User: The target is GMP synthase subunit A from Thermoprotei, or possibly one domain of it.

Its sequence is: MAIIGVVNFGGQYNHLIKRRLEDMGFTARLINSIEPLNVITRELDCLIISGGSWNIPGDLPRLGNAPRYVLEFPGPVLGICLGHQLMAYEYGGVLTNNRPEFGGVRVTIDDEDTILRGVDKEFTAWESHNVSVEREPAGFTVLAHSGTVRVQAMANERIRRYGVQFHPEVKHTQFGDVILRNFAELCR

The starting design, a 64-residue minibinder, is: DMEFKSKEGKEFNKEFMKFLKKNSTEKEIKEIFDKMLELDLEGKLTDEELEKFYKQFKKYLANR

Co-folded model of the target and the binder:
Amino acid sequence: MAIIGVVNFGGQYNHLIKRRLEDMGFTARLINSIEPLNVITRELDCLIISGGSWNIPGDLPRLGNAPRYVLEFPGPVLGICLGHQLMAYEYGGVLTNNRPEFGGVRVTIDDEDTILRGVDKEFTAWESHNVSVEREPAGFTVLAHSGTVRVQAMANERIRRYGVQFHPEVKHTQFGDVILRNFAELCR
Amino acid sequence: DMEFKSKEGKEFNKEFMKFLKKNSTEKEIKEIFDKMLELDLEGKLTDEELEKFYKQFKKYLANR
Repeated sequence: MAIIGVVNFGGQYNHLIKRRLEDMGFTARLINSIEPLNVITRELDCLIISGGSWNIPGDLPRLGNAPRYVLEFPGPVLGICLGHQLMAYEYGGVLTNNRPEFGGVRVTIDDEDTILRGVDKEFTAWESHNVSVEREPAGFTVLAHSGTVRVQAMANERIRRYGVQFHPEVKHTQFGDVILRNFAELCR
Repeated sequence: DMEFKSKEGKEFNKEFMKFLKKNSTEKEIKEIFDKMLELDLEGKLTDEELEKFYKQFKKYLANR
């Protein structure tokens, strides 16, 4: 049985992620970001780094061990919103705060890759962010864009790192369960 | 004079009305928006209440 860790930064989104995964039949656990990397590596098969209100890079000290999880956890990692931004930052991408999105946003798929398989070419996603990825890190493929933000999703299949700027865990995101299931299936 | 579904929604309305009147930071804007969604997902807001807050929130952003 695969165990999916959901890193908790104190918001409500991590509870939704856990609930949606459990509704789909996966085992999920909330993880405090202060947990040592060696403990989570032993106990978990993959990670989801949830969203939050923190700003990168200024608030990096508030994220506990999450930067190390993104870089060093041996299994698949999905970053959502803040986690997506953290992943881009730690792998050498560039962030901007010039393109905020709040509410329903139309997203267009450029490359389905693993995590967007079975999602319509265009769909509405729920956004809640001031910060976005301006330039993806080397080795990452841009998977989707909106009219405002070029990097709505990204992936590096060689190291099994996936990121989305929108929130697949909320009911307002079309195909959110498909995206979460696509990632969770990698954890087997 | 719309009566709120829940105590939490009523309390949020007070906080939200104060938010609409001040020049909030980017962090505060995201936090109030996320709190609105949280209440909806917990069943504390009606669809009408959510739509009202969302429309006011979008108007606030447009005028900033």

Where does the binder sit?

Reply: It covers a site made mostly of loops, with the target's aromatic Y13, F102 and W126 among polar residues such as Q12, S53, S128 and N130. The binder's second helix makes most of the contacts, and its third helix lies against target F102 and G103. Every structure and outcome here reflects how a prediction model sees the interface, and none is a laboratory measurement.

Each mutant is compared with the reference, meaning the best design so far.

User: Binder L61, in the third helix, rests against target F102. What does L61F do?

Reply: It is predicted to be harmless but no help, so the starting design remains the reference. The ring keeps the contact with F102 and also reaches target P100, apparently to little benefit.

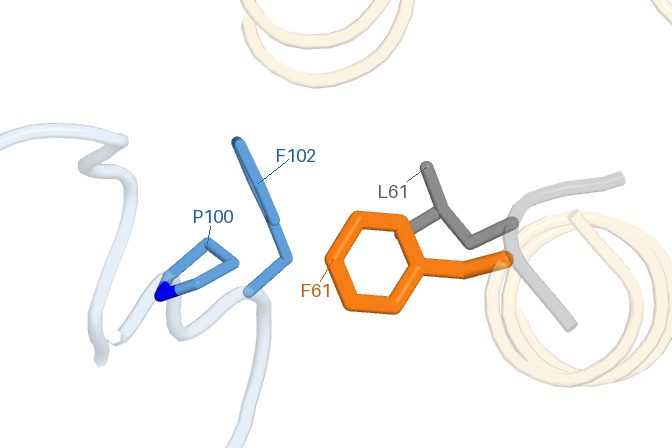
Binder mutation L61F, with the old side chain in gray, the new one in orange, and target P100 and F102 in blue. The close-ups each come from a single predicted structure, whose polar contacts are dashed; the description keeps to bonds found in a majority of the models.

User: In the second helix, E26 touches target N130 and hydrogen-bonds to it through its own backbone. What about E26D?

Reply: This mutant is expected to be a stronger binder and becomes the reference. Aspartate keeps the same contacts with N130, while binder Y54 gains a hydrogen bond to the backbone of target F102. A shorter acidic side chain may have less freedom to lose on binding, though the local contacts do not explain the gain.

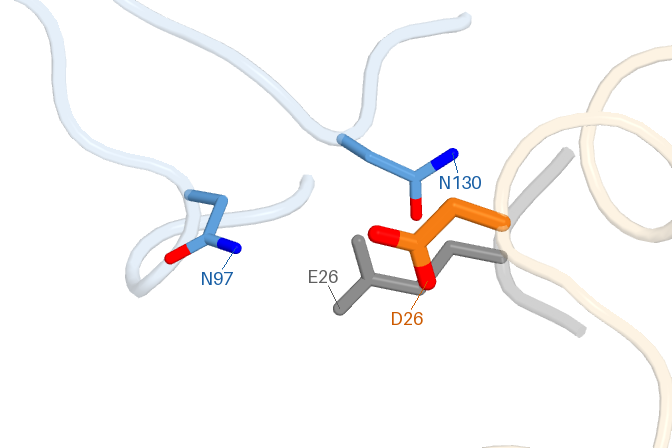
Binder mutation E26D beside target N97 and N130.

User: Binder E38, in the second helix, now only grazes target Q12, and L50, in the third, has no lasting target contact. How do E38M and L50F fare together?

Reply: The modelled interaction gets stronger, and both mutations are carried forward. M38 lies against target Q12, Y13 and L16, while binder F50 and Y54 both meet target W126. Y54 loses its recent hydrogen bond, and binder F33 leaves target G103. Broader nonpolar coverage plausibly explains the gain, but neither mutation can be credited alone.

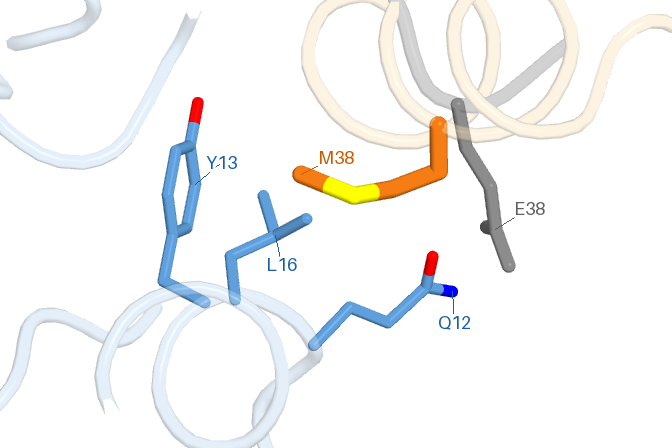
Binder mutation E38M with target Q12, Y13 and L16.

User: Midway along the second helix, F33 touches target F102, W126 and S128, and L37 touches target Y13 and W126. What happens with F33Y plus L37A?

Reply: The pair is expected to hurt badly and is dropped. Y33 keeps the ring's contacts and hydrogen-bonds to the backbone of target G103. A37 no longer reaches Y13, and binder F50 parts from W126. Alanine may leave a gap, or the new hydroxyl may be costly to bury; this mutant cannot separate those possibilities.

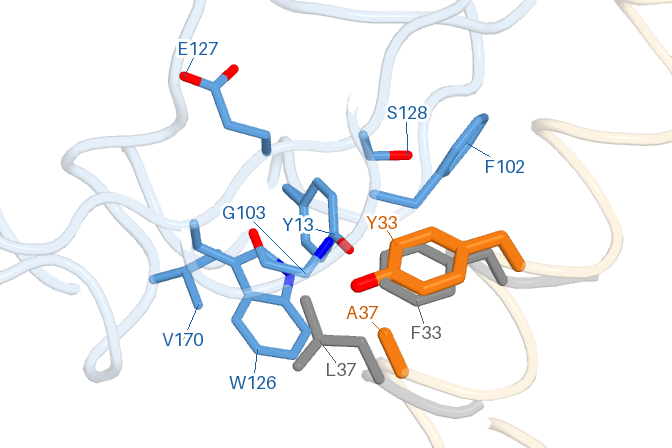
Binder mutations F33Y and L37A among target residues including Y13, F102, G103, W126 and S128.

User: And L37D alone, replacing that leucine against target Y13 and W126?

Reply: The predicted effect is negative, so the reference stands. D37 still touches W126 and forms hydrogen bonds with target Y13, W126 and H172. These probably fail to repay the cost of stripping water from a charged group among aromatic rings.

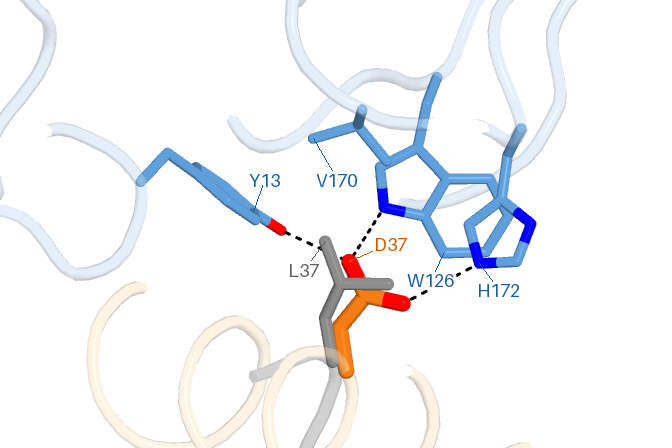
Binder mutation L37D with target Y13, W126, V170 and H172.

User: What if F33I replaces the ring that meets target F102, W126 and S128?

Reply: The modelled interaction stays about the same, and the mutation is not kept. Isoleucine holds F102 and W126 but misses S128, which binder K30 now leans against. Binder D40 gains a hydrogen bond to target H172, while binder D26 loses its bond to target N130 and binder K27 leaves target S53 and W54. The gains and losses may cancel.

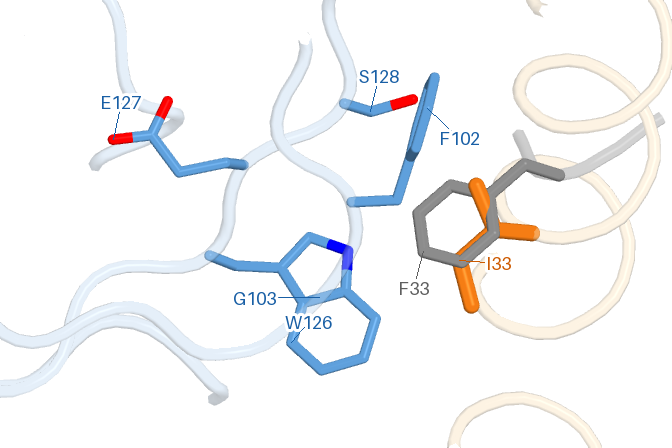
Binder mutation F33I with target F102, G103, W126, E127 and S128.

User: How does F33L do, starting from the same phenylalanine contacts?

Reply: Its predicted effect is neutral, so F33 stays. Leucine also touches target F102 and W126, with the same losses at binder D26 and K27, while binder L37 gains target V170 and H172. This suggests that position 33 can use nonpolar bulk without needing a ring.

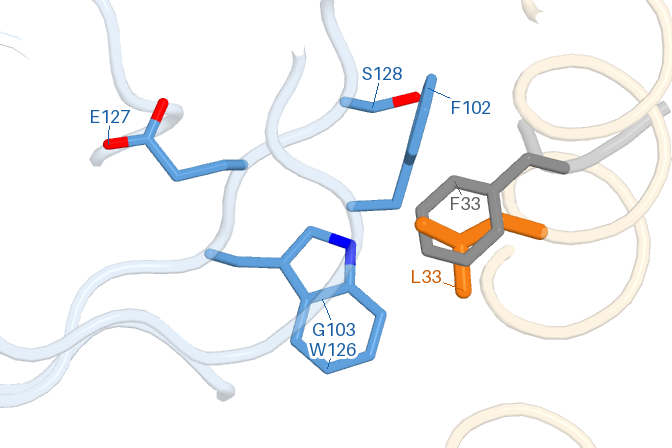
Binder mutation F33L with target F102, G103, W126, E127 and S128.

User: K58, in the third helix, hydrogen-bonds to the backbone of target F102. What is the prediction for K58W?

Reply: The mutant is expected to be a weaker binder and is set aside. Tryptophan finds no consistent partner on the target, and binder L41 and Y54 lose touch with target L16 and W126, respectively. Flexible lysine can probably deliver a hydrogen-bond donor to a spot that the rigid ring cannot reach.

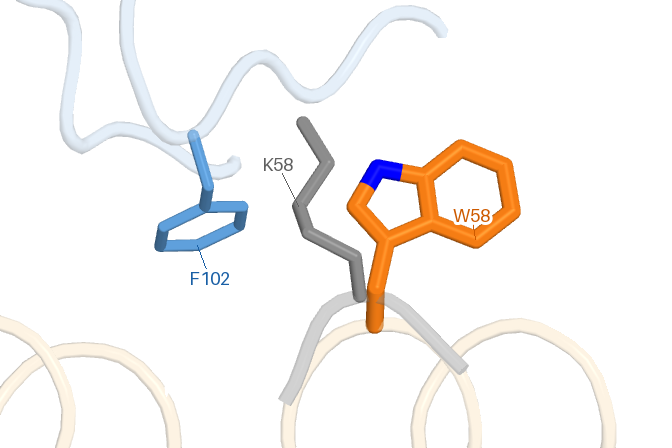
Binder mutation K58W near target F102.

User: Back at binder L37, against target Y13 and W126, what does L37T do?

Reply: It is predicted to be helpful and joins E26D, E38M and L50F in the reference. Threonine touches both rings and adds a hydrogen bond to W126, while binder D40 gains one to target H172. Binder K30 and D34 also reach target G52 and Q12, respectively, as they do with L37D. The likely difference is that threonine offers a hydrogen bond and some nonpolar surface without burying a charge.

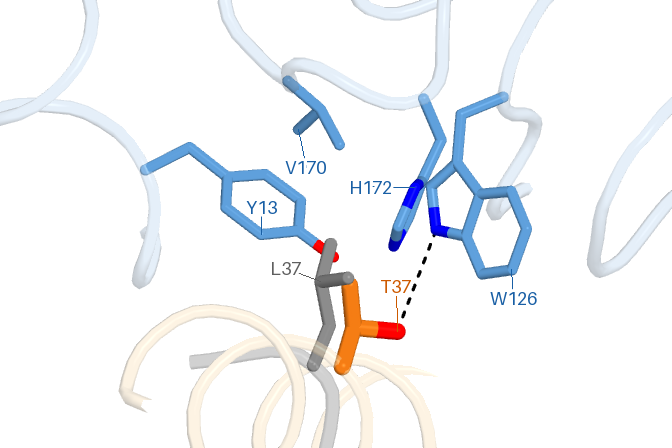
Binder mutation L37T with target Y13, W126, V170 and H172.

User: G9, in the binder's first helix, makes no regular contact with the target. What about G9A?

Reply: The predicted effect is negligible, and glycine stays. Alanine does not engage the target either. It generally favors helices more than glycine does, but no benefit shows here.

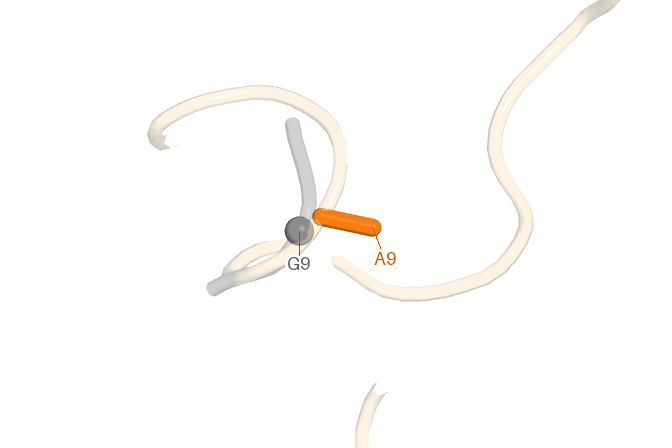
Binder mutation G9A, with no target residue close enough to draw.

User: Its neighbor K10 also sits off the interface. How does K10R fare?

Reply: It is expected neither to help nor to hurt, leaving the reference unchanged. Arginine preserves the positive charge and likewise stays clear of the target, which probably explains the result.

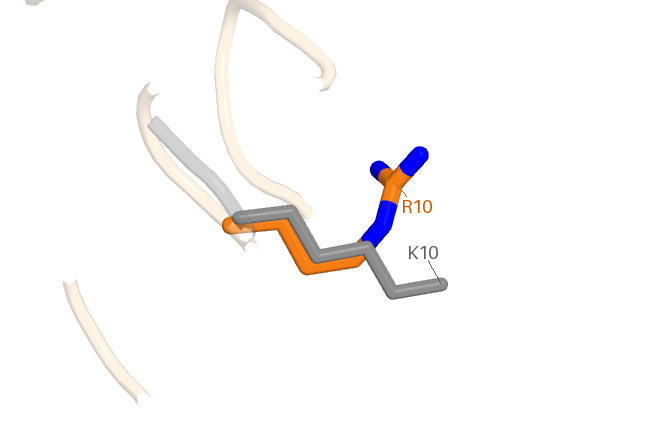
Binder mutation K10R, with no target residue near enough to show.

User: Binder D47, in the third helix, has no stable partner on the target. And D47E?

Reply: That is predicted to be harmless, with no gain to carry forward. Glutamate is longer and has the same charge, but the extra reach brings no target contact.

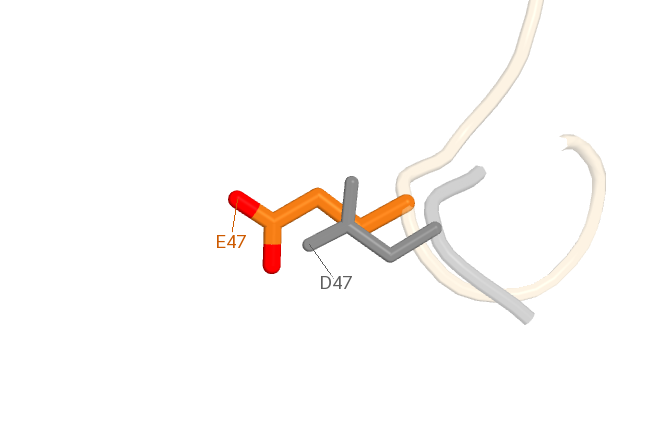
Binder mutation D47E, with no target residue within drawing distance.

User: D34, in the second helix, touches target Q12 and Y13 and hydrogen-bonds to target Y13 and S128. What happens with D34F?

Reply: The modelled interaction gets much weaker, so aspartate stays. The ring still touches Q12 and Y13 but cannot make those hydrogen bonds. Binder K30 also loses its bonds to S128, turning to target N55 and the backbone of target S53 and W54. D34 therefore seems to support a polar network that includes K30.

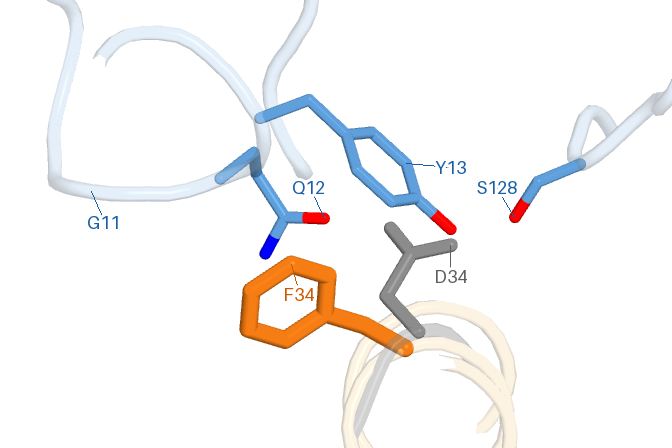
Binder mutation D34F with target G11, Q12, Y13 and S128.

User: With T37 in the binder, F33 still meets target F102, W126 and S128. What does F33I do in this setting?

Reply: Again the predicted effect is neutral, and the reference keeps F33. Isoleucine retains F102 and W126. Binder D26 reaches target P100 but loses its bond to target N130, binder K27 leaves target S53 and W54, and binder K30 settles against target F102 and S128. The neighbors appear to compensate for the smaller side chain.

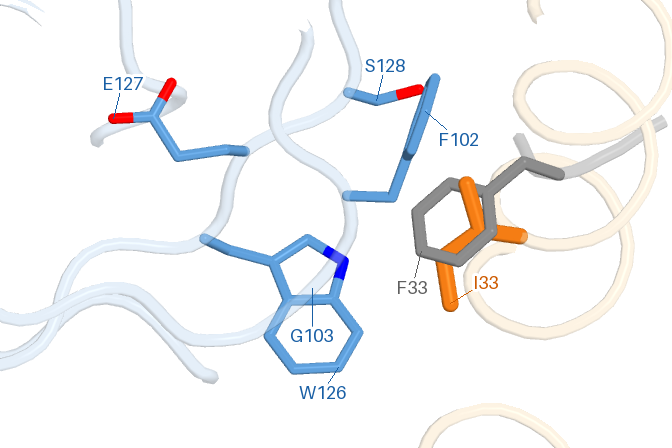
Binder mutation F33I beside target F102, G103, W126, E127 and S128.

User: E31, in the second helix, touches and hydrogen-bonds to target S53, and its backbone bonds to target Q12. What about E31N?

Reply: The modelled interaction is essentially unchanged, so glutamate remains. Asparagine preserves those hydrogen bonds, though it sits less snugly against S53, and binder Y54 loses its bond to the backbone of target F102. Hydrogen bonding may matter more than charge here.

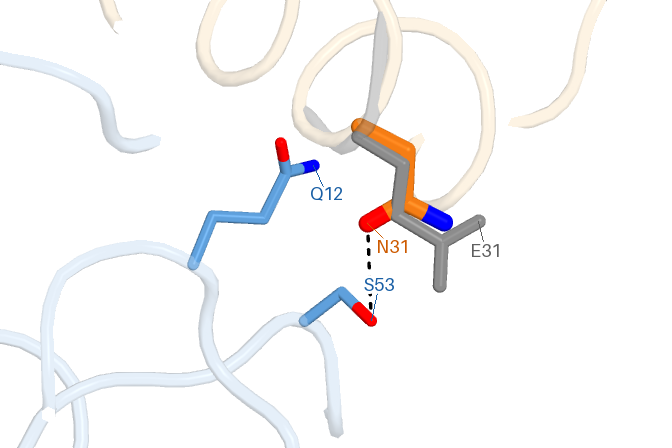
Binder mutation E31N with target Q12 and S53.

User: Along the second helix, D26 contacts target N130, and L41 lies against target V170, K171 and H172. How do D26Q and L41F do together?

Reply: They are predicted to be very harmful, and neither is kept. Q26 retains the contacts with N130. F41 keeps K171 but trades V170 and H172 for target L16, and binder Y54 loses its bond to target F102. The ring may fit poorly, or lengthening residue 26 may undo the benefit of aspartate; the blame cannot be assigned to either alone.

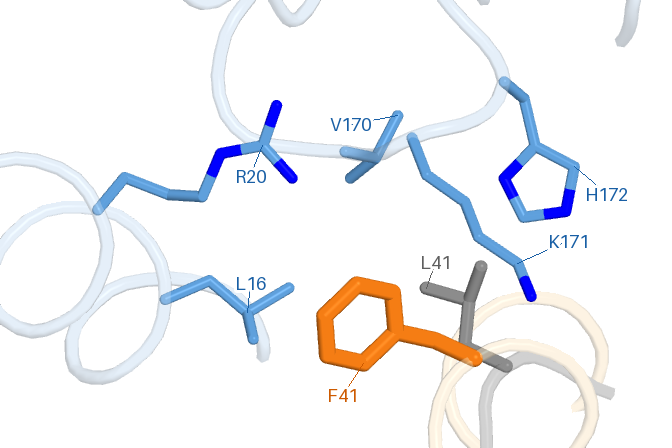
Binder mutation L41F with target L16, R20, V170, K171 and H172.

User: What does F33Y do by itself, where phenylalanine touches target F102, W126 and S128?

Reply: This mutant is expected to be a far weaker binder, so F33 stays. Tyrosine keeps those contacts and bonds to the backbone of target G103. However, binder T37 loses its hydrogen bond to W126, and the backbones of binder E31 and K35 lose theirs to target Q12. Accommodating the hydroxyl may push the helix out of position. F33Y could thus explain the earlier result with L37A, although alanine's own effect remains unknown.

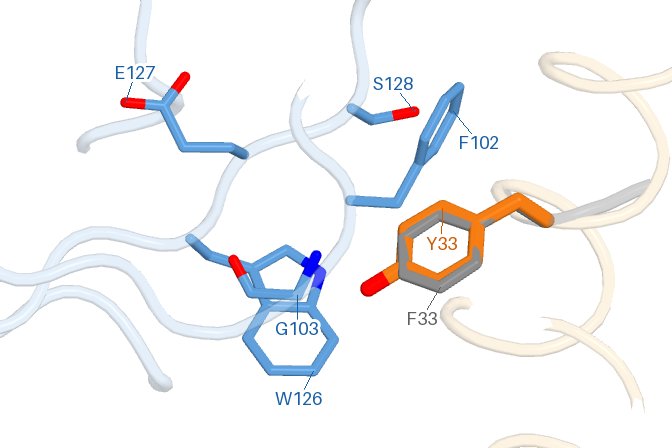
Binder mutation F33Y with target F102, G103, W126, E127 and S128.

User: F50, in the third helix, rests against target W126. What about F50Y?

Reply: It is expected to make little difference and is not adopted. Tyrosine only brushes W126, and binder D40 loses its hydrogen bond to target H172. Close contact at position 50 seems not to be essential.

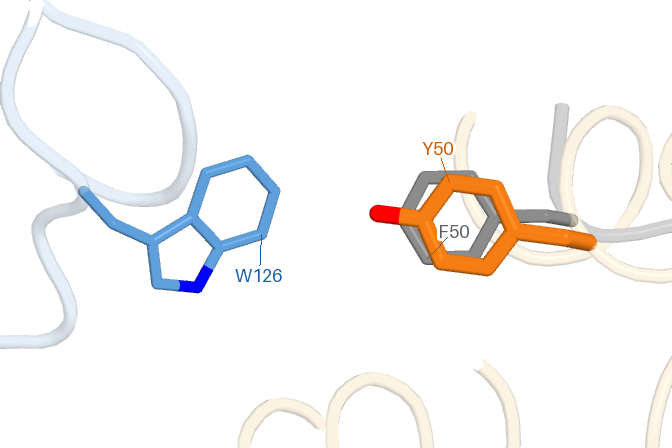
Binder mutation F50Y beside target W126.

User: Which design is the best overall?

Reply: It is the one carrying E26D, L37T, E38M and L50F. It is expected to be a much stronger binder than the starting design, and its interface is predicted with confidence.

Its sequence is: DMEFKSKEGKEFNKEFMKFLKKNSTDKEIKEIFDKMTMLDLEGKLTDEEFEKFYKQFKKYLANR

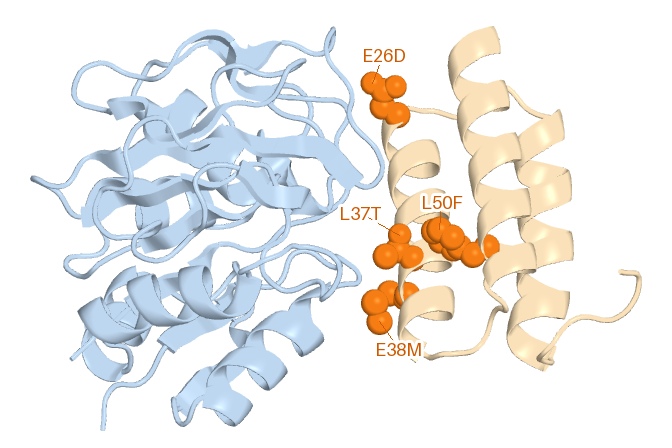
The whole final complex, with the target in pale blue, the binder in pale orange, and side chains that differ from the start as orange spheres.

User: What does this target want from a binder?

Reply: The predictions favor a second helix that combines nonpolar contact with well-placed hydrogen bonds. Binder K30 and D34 form a polar network around target S128 and Y13. Binder position 33 suits phenylalanine, leucine or isoleucine against target F102 and W126, while position 37 does best with small, uncharged threonine. Short aspartate is preferred to glutamate at 26, and either glutamate or asparagine serves at 31.

Methionine at binder position 38 and phenylalanine at 50 are favored as a pair, and binder L41 covers target V170, K171 and H172. The third helix surrounds target F102, with binder K58 bonding to its backbone. Conservative mutations away from the interface offer no predicted gain.

The predictions argue against tyrosine at 33, phenylalanine at 34, a negative charge at 37, tryptophan at 58, and D26Q combined with L41F. An added hydrogen bond appears to help only when the group making it suits its surroundings and leaves the neighboring network intact.